User: The site on PCu(A)C, a copper chaperone from a Rhodocyclaceae bacterium, mixes greasy methionines and leucines with charged arginines and exposed loop backbone. How can a helical minibinder cover the nonpolar parts while satisfying the polar ones?

The target is: MIRNLAIVTSLWLAACGVAQAEITVSDAWVRASLPHQRATGAFMKITAGAHGARLVGARSTAAGVTEVHEMKLVDNIARMSRVEGVDVGPGQVLELKPGSYHIMLMELKAPVAVGEAVDLELVFERDGHQQTVPVSAVARPLAGGMGRMPH

The starting binder is: QEFDFEDFDFNPEEFEEYEDFFMIQLAELRRIARRDSEEELEDFLEELFDELEEVPEPIALFFFSQFYANIGRDEEALRVFRRFFREFMRRRQ

A model of the two together, with the target as the first chain:
Amino acid sequence: MIRNLAIVTSLWLAACGVAQAEITVSDAWVRASLPHQRATGAFMKITAGAHGARLVGARSTAAGVTEVHEMKLVDNIARMSRVEGVDVGPGQVLELKPGSYHIMLMELKAPVAVGEAVDLELVFERDGHQQTVPVSAVARPLAGGMGRMPH
Amino acid sequence: QEFDFEDFDFNPEEFEEYEDFFMIQLAELRRIARRDSEEELEDFLEELFDELEEVPEPIALFFFSQFYANIGRDEEALRVFRRFFREFMRRRQ
């Protein structure tokens, strides 16, 4: 009985921890910027808890404007567009990645150097209330690996 | 239209990896073009050119196609574009 109670208590503590972290963010990174660049992208995975969430915005002290964006083709011209929000279903993972939804940091106050940590706050909406989630994203270089691979 | 940019053979997966980078560069290009500054455009492309050497050739050609589409009829911008594009193609020979 006592041995079984310890096992159950252990499982309950783990479950309580998951319930307390309803919205989690992992694998956060930002693309380092060229010296004259005034914008860059930030990427991550977002896990919603049992109730889901809607990502409606972001902000950062590194940028004057921070938005959720996606790429669209309009008349064969590639364009980025701000989106009003992105739903994350209950227990689902939303990936913000190159070629998909991403965070755009615009009006950068300084170039973002490789290895620099950029702080963001993601803004979520649920049942008419807003919740913010802090994120620290480390800058990665532009990946040259694809261009250096032999044919 | 010396070069047909519409028929490039892309690996969609490779473009996805660079999409944010190139979209940001196109937004900067549009900002510079509206300022009508040949000097800023040259500086921008000189910096970007080294990065374009690090990406697969089809991705770089896609960038040039989007560059061309976004500079419109600005003759100074077209002159800068043609100089850099010819140099890029020369290095691939």

Model: Each substitution probes that balance. All the structures and binding effects here are computed, not measured.

User: In the binder's first helix, does Ile24Val hold onto the target as well as the starting design?

Model: No, it is predicted to hold less well. Ile24 rests against target Gln37, Ala39, Thr40 and Met104, whereas the valine design has no reliable placement. Losing a single carbon may leave this patch underfilled.

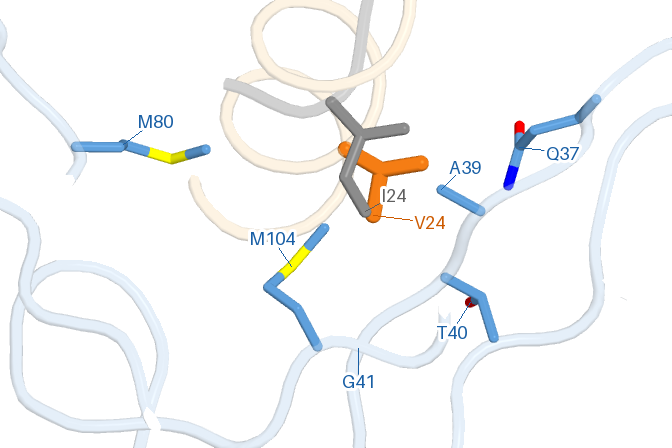
Ile24Val near target Gln37, Ala39, Thr40 and Met104, with the old side chain gray, the new one orange and target residues blue. Here and below, any dashes link polar atoms that lie close in one sampled model; a bond that most other predictions lack is treated as absent in the text.

User: Would Met23Val, next door, make a stronger or weaker candidate?

Model: Stronger, the prediction suggests, and it becomes the current lead. Valine keeps methionine's contacts with target Met71, Ala78 and Met80, giving up Arg79. The contacts don't explain the gain, though a compact side chain may cover this nonpolar patch with less flexibility to lose.

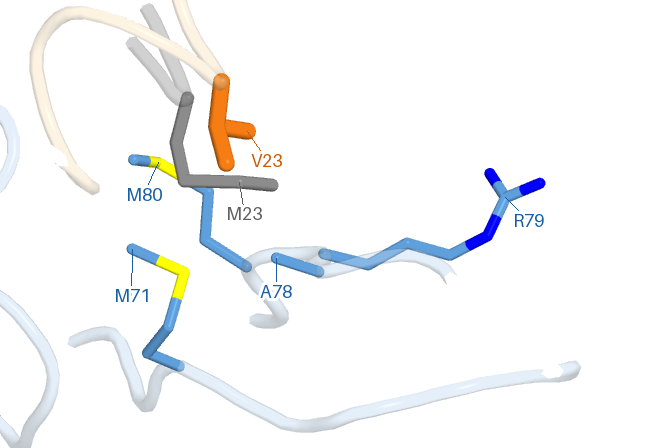
Met23Val beside target Met71, Ala78, Arg79 and Met80.

User: Are Ile24Arg, Glu28Ile and, in the second helix, Glu51Asp likely to reinforce the interaction?

Model: No, it is predicted to be badly undermined. In the current lead, Ile24 fills its patch, Glu28 grazes target His36 and Arg38, and Glu51 lies against target Leu34 and Leu142. The variant finds no dependable fit. Burying arginine's charge could be costly, but no substitution is isolated.

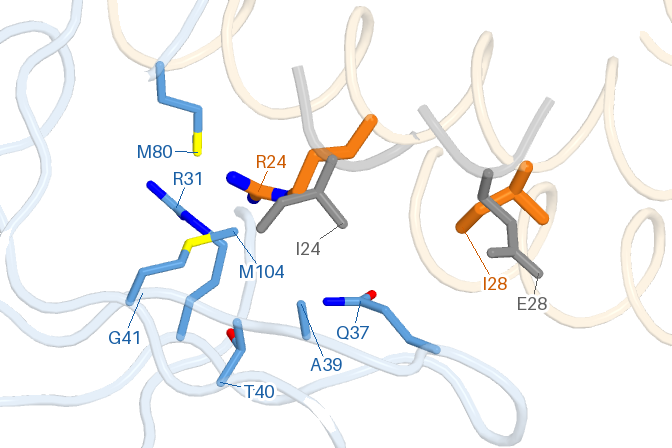
Ile24Arg and Glu28Ile, laid onto the earlier pose, near target Gln37, Ala39 and Met104.

User: How do Gln25Ile, Asp43Arg and Val55His alter recognition?

Model: Predicted recognition improves greatly, and all three join Val23 in the current lead. Position 25 trades a hydrogen bond with target Gln37 for nonpolar contact with Leu34. Arg43, in the second helix, reaches target His36, where aspartate had no steady partner. His55, in a loop, touches target Pro141 as well as the Leu142 that valine met. The binder also shifts, bringing its Glu28 against target Gln37 and Arg38. Broader coverage may help, but the credit is shared.

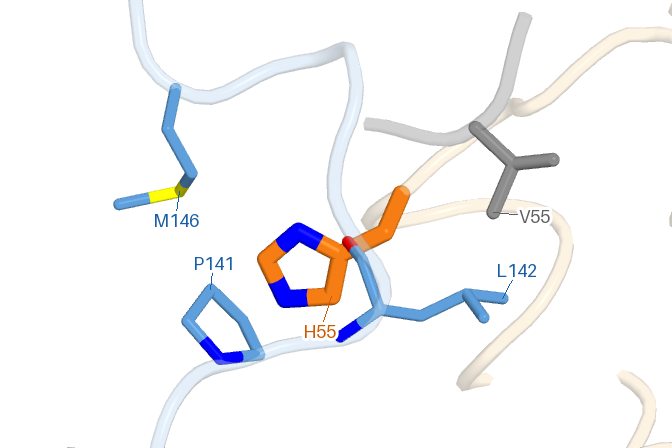
Val55His near target Pro141, Leu142 and Met146, with the old binder laid onto the new pose.

User: Does Leu52Phe, in the second helix, hold on as well as the current lead?

Model: No, its predicted hold is far poorer. Leucine only brushes target Leu142, while phenylalanine reaches Ala143 and Met146. However, binder Tyr18 loses target Leu142 and binder Ile25 loses target Leu34, so the ring may disrupt the surrounding packing.

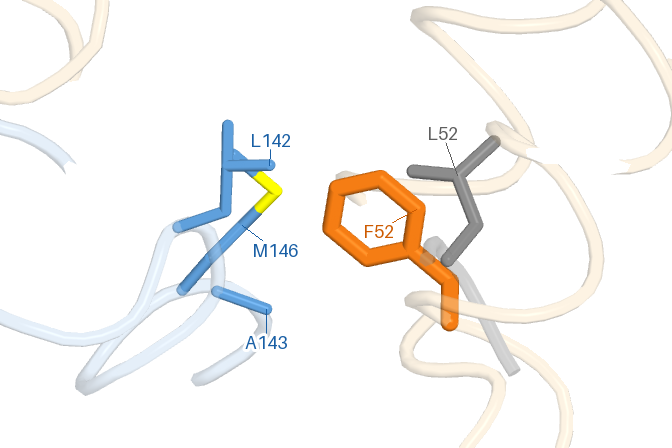
Leu52Phe near target Leu142, Ala143 and Met146.

User: Would Ile24Tyr, Glu47Leu and Ala60Gln give a stronger or weaker candidate?

Model: Much weaker, by prediction, with no trustworthy binding position. Tyrosine may crowd the patch Ile24 fills, and leucine cannot reproduce Glu47's hydrogen bonds to target His36. Ala60, in the third helix, scarcely meets target Leu142. Their separate effects are unknown.

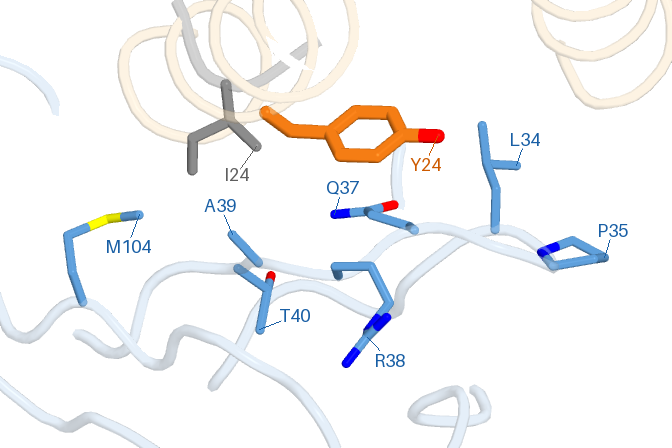
Ile24Tyr near target Gln37, Ala39, Thr40 and Met104.

User: Is the interaction likely to be reinforced by Glu19Tyr, Glu28Asn and Leu48Phe?

Model: No, it is expected to suffer severely, and no convincing complex emerges. In the current lead, Glu19 lies against target Met71, Ala78 and Gly99, Glu28 hydrogen-bonds to the backbone of target Arg38 and Ala39, and Leu48 skims target Leu34. The added rings, the shorter side chain at 28, or both could be responsible.

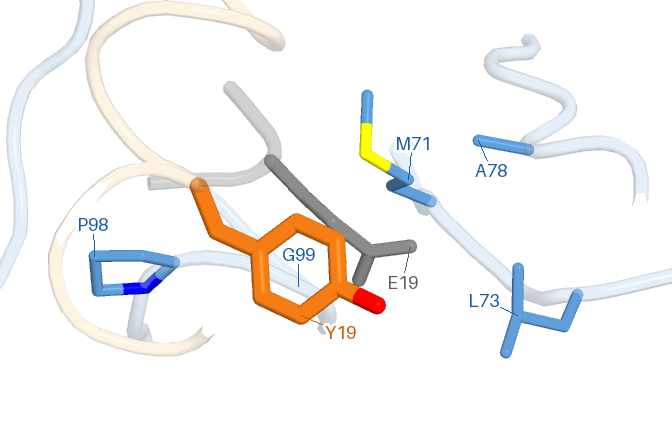
Glu19Tyr near target Met71, Ala78 and Gly99.

User: What does Ile25Thr do to recognition?

Model: Predicted recognition worsens sharply. Isoleucine leans on target Leu34, whereas the smaller, polar threonine only grazes Gln37. Since the earlier glutamine also misses Leu34, nonpolar bulk seems useful here.

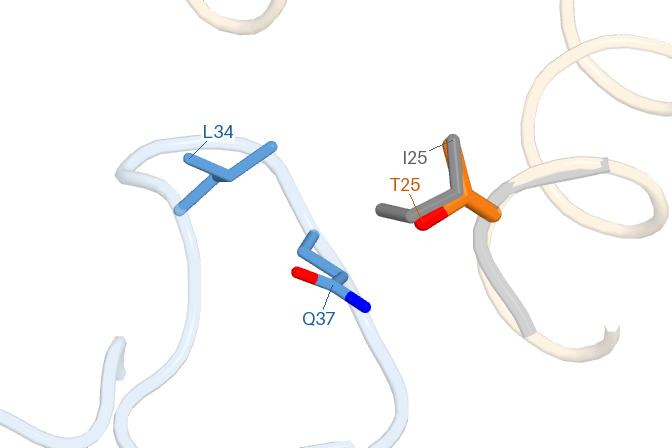
Ile25Thr near target Leu34 and Gln37.

User: With Phe21Ile, Arg43Gln and Glu57Gly, does the binder hold on as well?

Model: No, it is modelled as holding far less well. Ile21 still meets target Arg31 and Leu142, and Gln43 still meets target His36. In the binder's loop, Gly57 gives up glutamate's contact with target Ala143 and its hydrogen bond to the Gly144 backbone. That loss may matter, but the whole binder moves and the causes remain entangled.

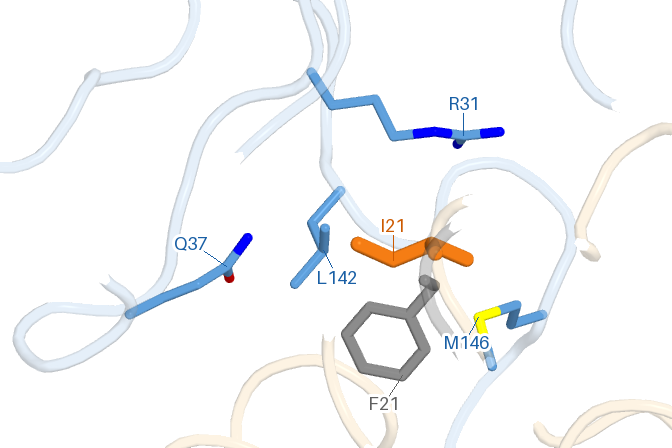
Phe21Ile near target Arg31, Gln37 and Leu142.

User: Would Glu28Asn alone be stronger or weaker?

Model: Much weaker, the model suggests. Asparagine keeps the hydrogen bonds to the backbone of target Arg38 and Ala39, but it is shorter, uncharged and no longer lies against Arg38. The binder shifts, and its Glu17 and Phe21 lose target Arg31. Glutamate's reach or charge may keep the helix in place.

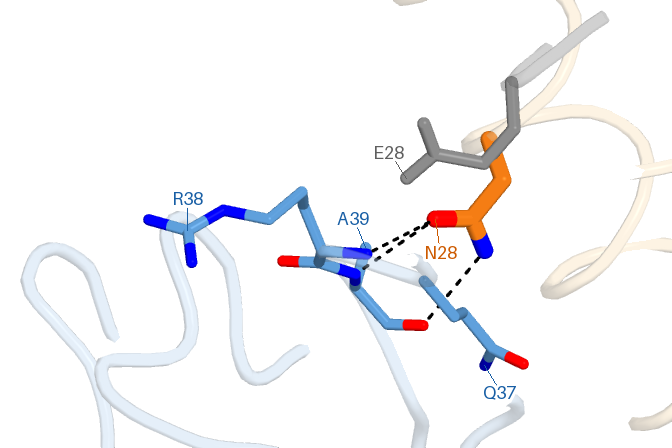
Glu28Asn beside target Gln37, Arg38 and Ala39.

User: Are Ile24Tyr, Glu28Gln and His55Met likely to reinforce the interaction?

Model: No, the prediction is a heavy loss, without a settled pose. Ile24's patch again receives a bulky ring, position 28 loses its charge beside target Arg38, and the histidine against target Pro141 and Leu142 is gone. Crowding at 24 is plausible but not isolated.

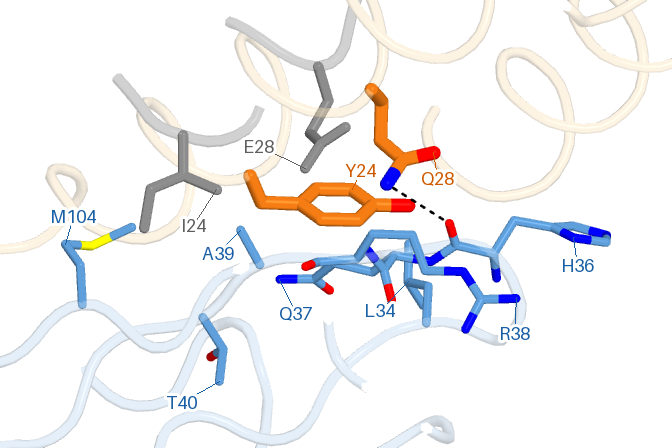
Ile24Tyr and Glu28Gln near target Gln37, Arg38, Ala39 and Met104.

User: How do the binder substitutions Arg31Tyr, Arg43Ala and Arg90His change recognition?

Model: Computed recognition is far worse, with no reliable docking. Binder Arg31 touches target Arg38 despite their like charges, Arg43 touches target His36, and Arg90, in the fourth helix, has no steady partner. Any relief from repulsion is apparently outweighed, though the contacts cannot say by what.

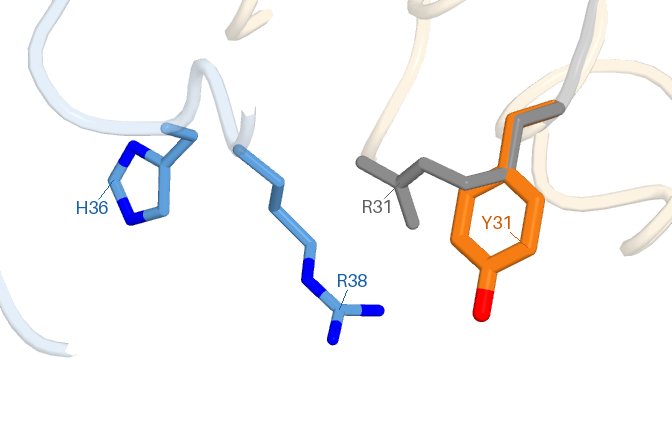
Arg31Tyr, laid onto the earlier pose, near target His36 and Arg38.

User: Does Glu57Pro hold onto the target as well?

Model: No, far less well in the prediction. Glutamate's contacts with target Ala143 and Gly144 vanish, including the hydrogen bond, and proline makes no lasting replacement. Binder His55 also leaves target Pro141, perhaps because proline constrains the loop.

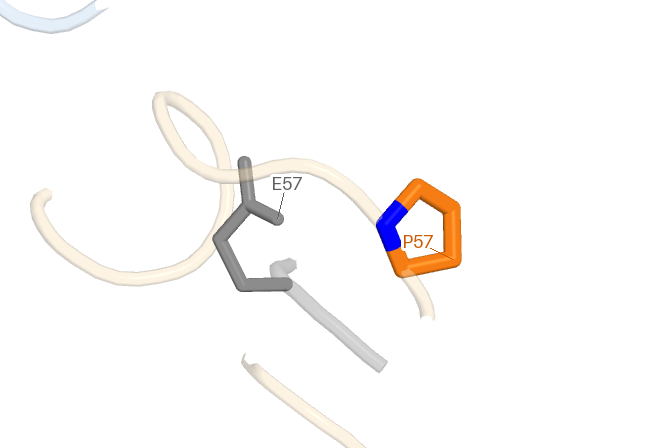
Glu57Pro, with the old binder laid onto the new pose and no target residue close enough to draw.

User: Would Glu47Asp, which keeps the charge, be stronger or weaker?

Model: Considerably weaker, as predicted. Glutamate spans target Leu34, Pro35 and His36, hydrogen-bonding to both the backbone and side chain of His36. Aspartate retains only Pro35, the binder shifts, and its Arg43 loses His36 too. Charge seems insufficient without reach.

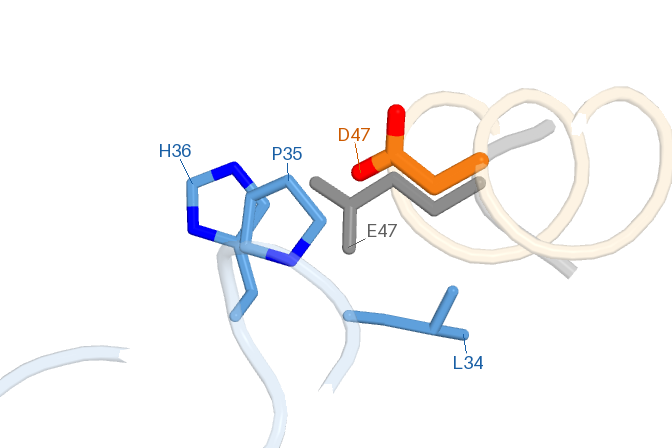
Glu47Asp beside target Leu34, Pro35 and His36.

User: Is Glu57Leu likely to reinforce the interaction?

Model: No, it is predicted to undermine it, though less than proline does. Leucine likewise has no steady target contact and cannot replace the bond to target Gly144. Both results suggest that this backbone wants a polar partner.

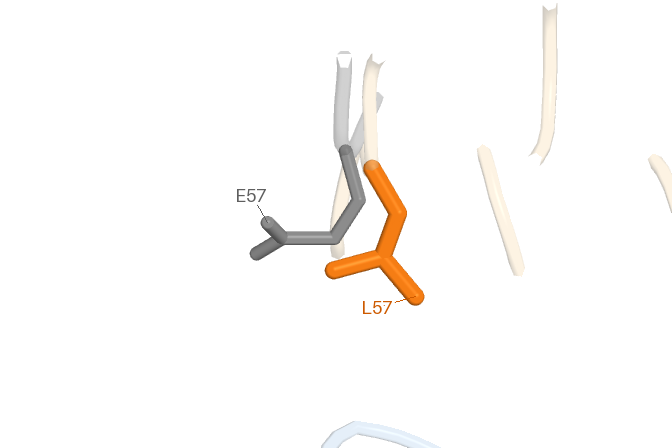
Glu57Leu, with the old binder laid onto the new pose and no target residue within drawing range.

User: How does Glu51Tyr alter recognition?

Model: Predicted recognition is about unchanged, so the current lead stays. Tyrosine keeps the contacts with target Leu34 and Leu142 and adds a hydrogen bond to the Leu142 backbone. Binder Glu28 meanwhile loses its bond to target Ala39, so gains and losses may cancel.

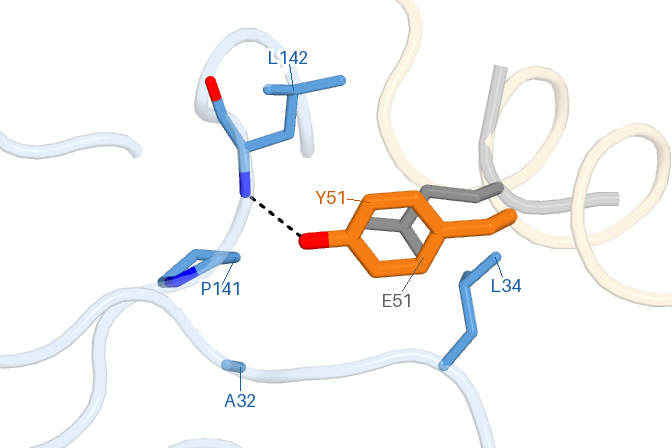
Glu51Tyr near target Leu34, Pro141 and Leu142.

User: Does Asp20Ile, in the first helix, hold on as well?

Model: No, the expected hold is much weaker. Isoleucine keeps target Phe43 and Pro98 and adds Met71 and His102, but forfeits the salt bridge with target Arg31 as the binder shifts. Extra nonpolar contact apparently cannot replace that charge pair.

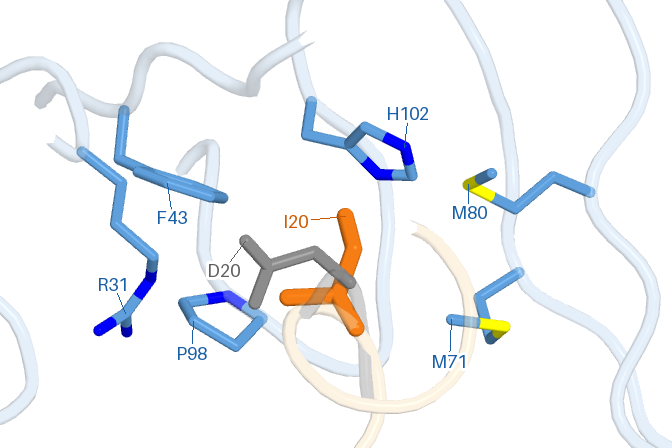
Asp20Ile among target Arg31, Phe43, Met71, Pro98 and His102.

User: Would Tyr18Phe, Phe44Met and Glu57Gln make a stronger or weaker candidate?

Model: Far weaker, according to the prediction. The binder shifts, and its ring at 18 moves from target Leu142 to Ala143 and Met146. Met44 keeps target His36 and Gln37 but loses Leu34, and Gln57 merely brushes target Ala143 and Gly144, without the hydrogen bond. Any of these could contribute.

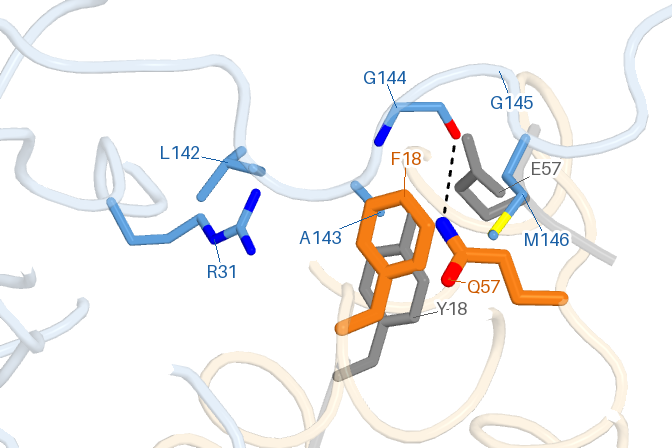
Tyr18Phe and Glu57Gln near target Leu142, Ala143, Gly144 and Met146.

User: Which design is best overall, and what does this target want?

Model: The best carries Met23Val, Gln25Ile, Asp43Arg and Val55His, and is predicted to bind far better than the start, with a confidently modelled interface.

Its sequence is: QEFDFEDFDFNPEEFEEYEDFFVIILAELRRIARRDSEEELERFLEELFDELEEHPEPIALFFFSQFYANIGRDEEALRVFRRFFREFMRRRQ

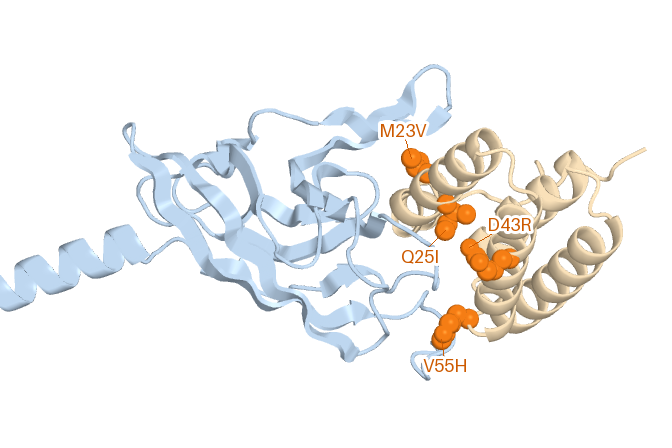
The final complex, with the target pale blue, the binder pale orange and side chains that differ from the start as orange spheres.

The predictions favor closely fitted nonpolar side chains on the binder's first helix: compact Val23 against target Met71 and Met80, Ile24 against target Ala39, Thr40 and Met104, and Ile25 against target Leu34. Around them, they favor binder acids with the right reach: Asp20 for target Arg31, Glu28 for target Arg38 and the adjoining backbone, Glu47 for target His36, and Glu57 for the target's Gly144 backbone.

Binder Arg43 and His55 extend the interface, although their individual value is unresolved, and position 51 accepts glutamate or tyrosine. The predictions argue against shrinking Ile24, putting threonine at 25 or phenylalanine at 52, shortening Glu28 or Glu47, and trading Asp20 or Glu57 for nonpolar side chains.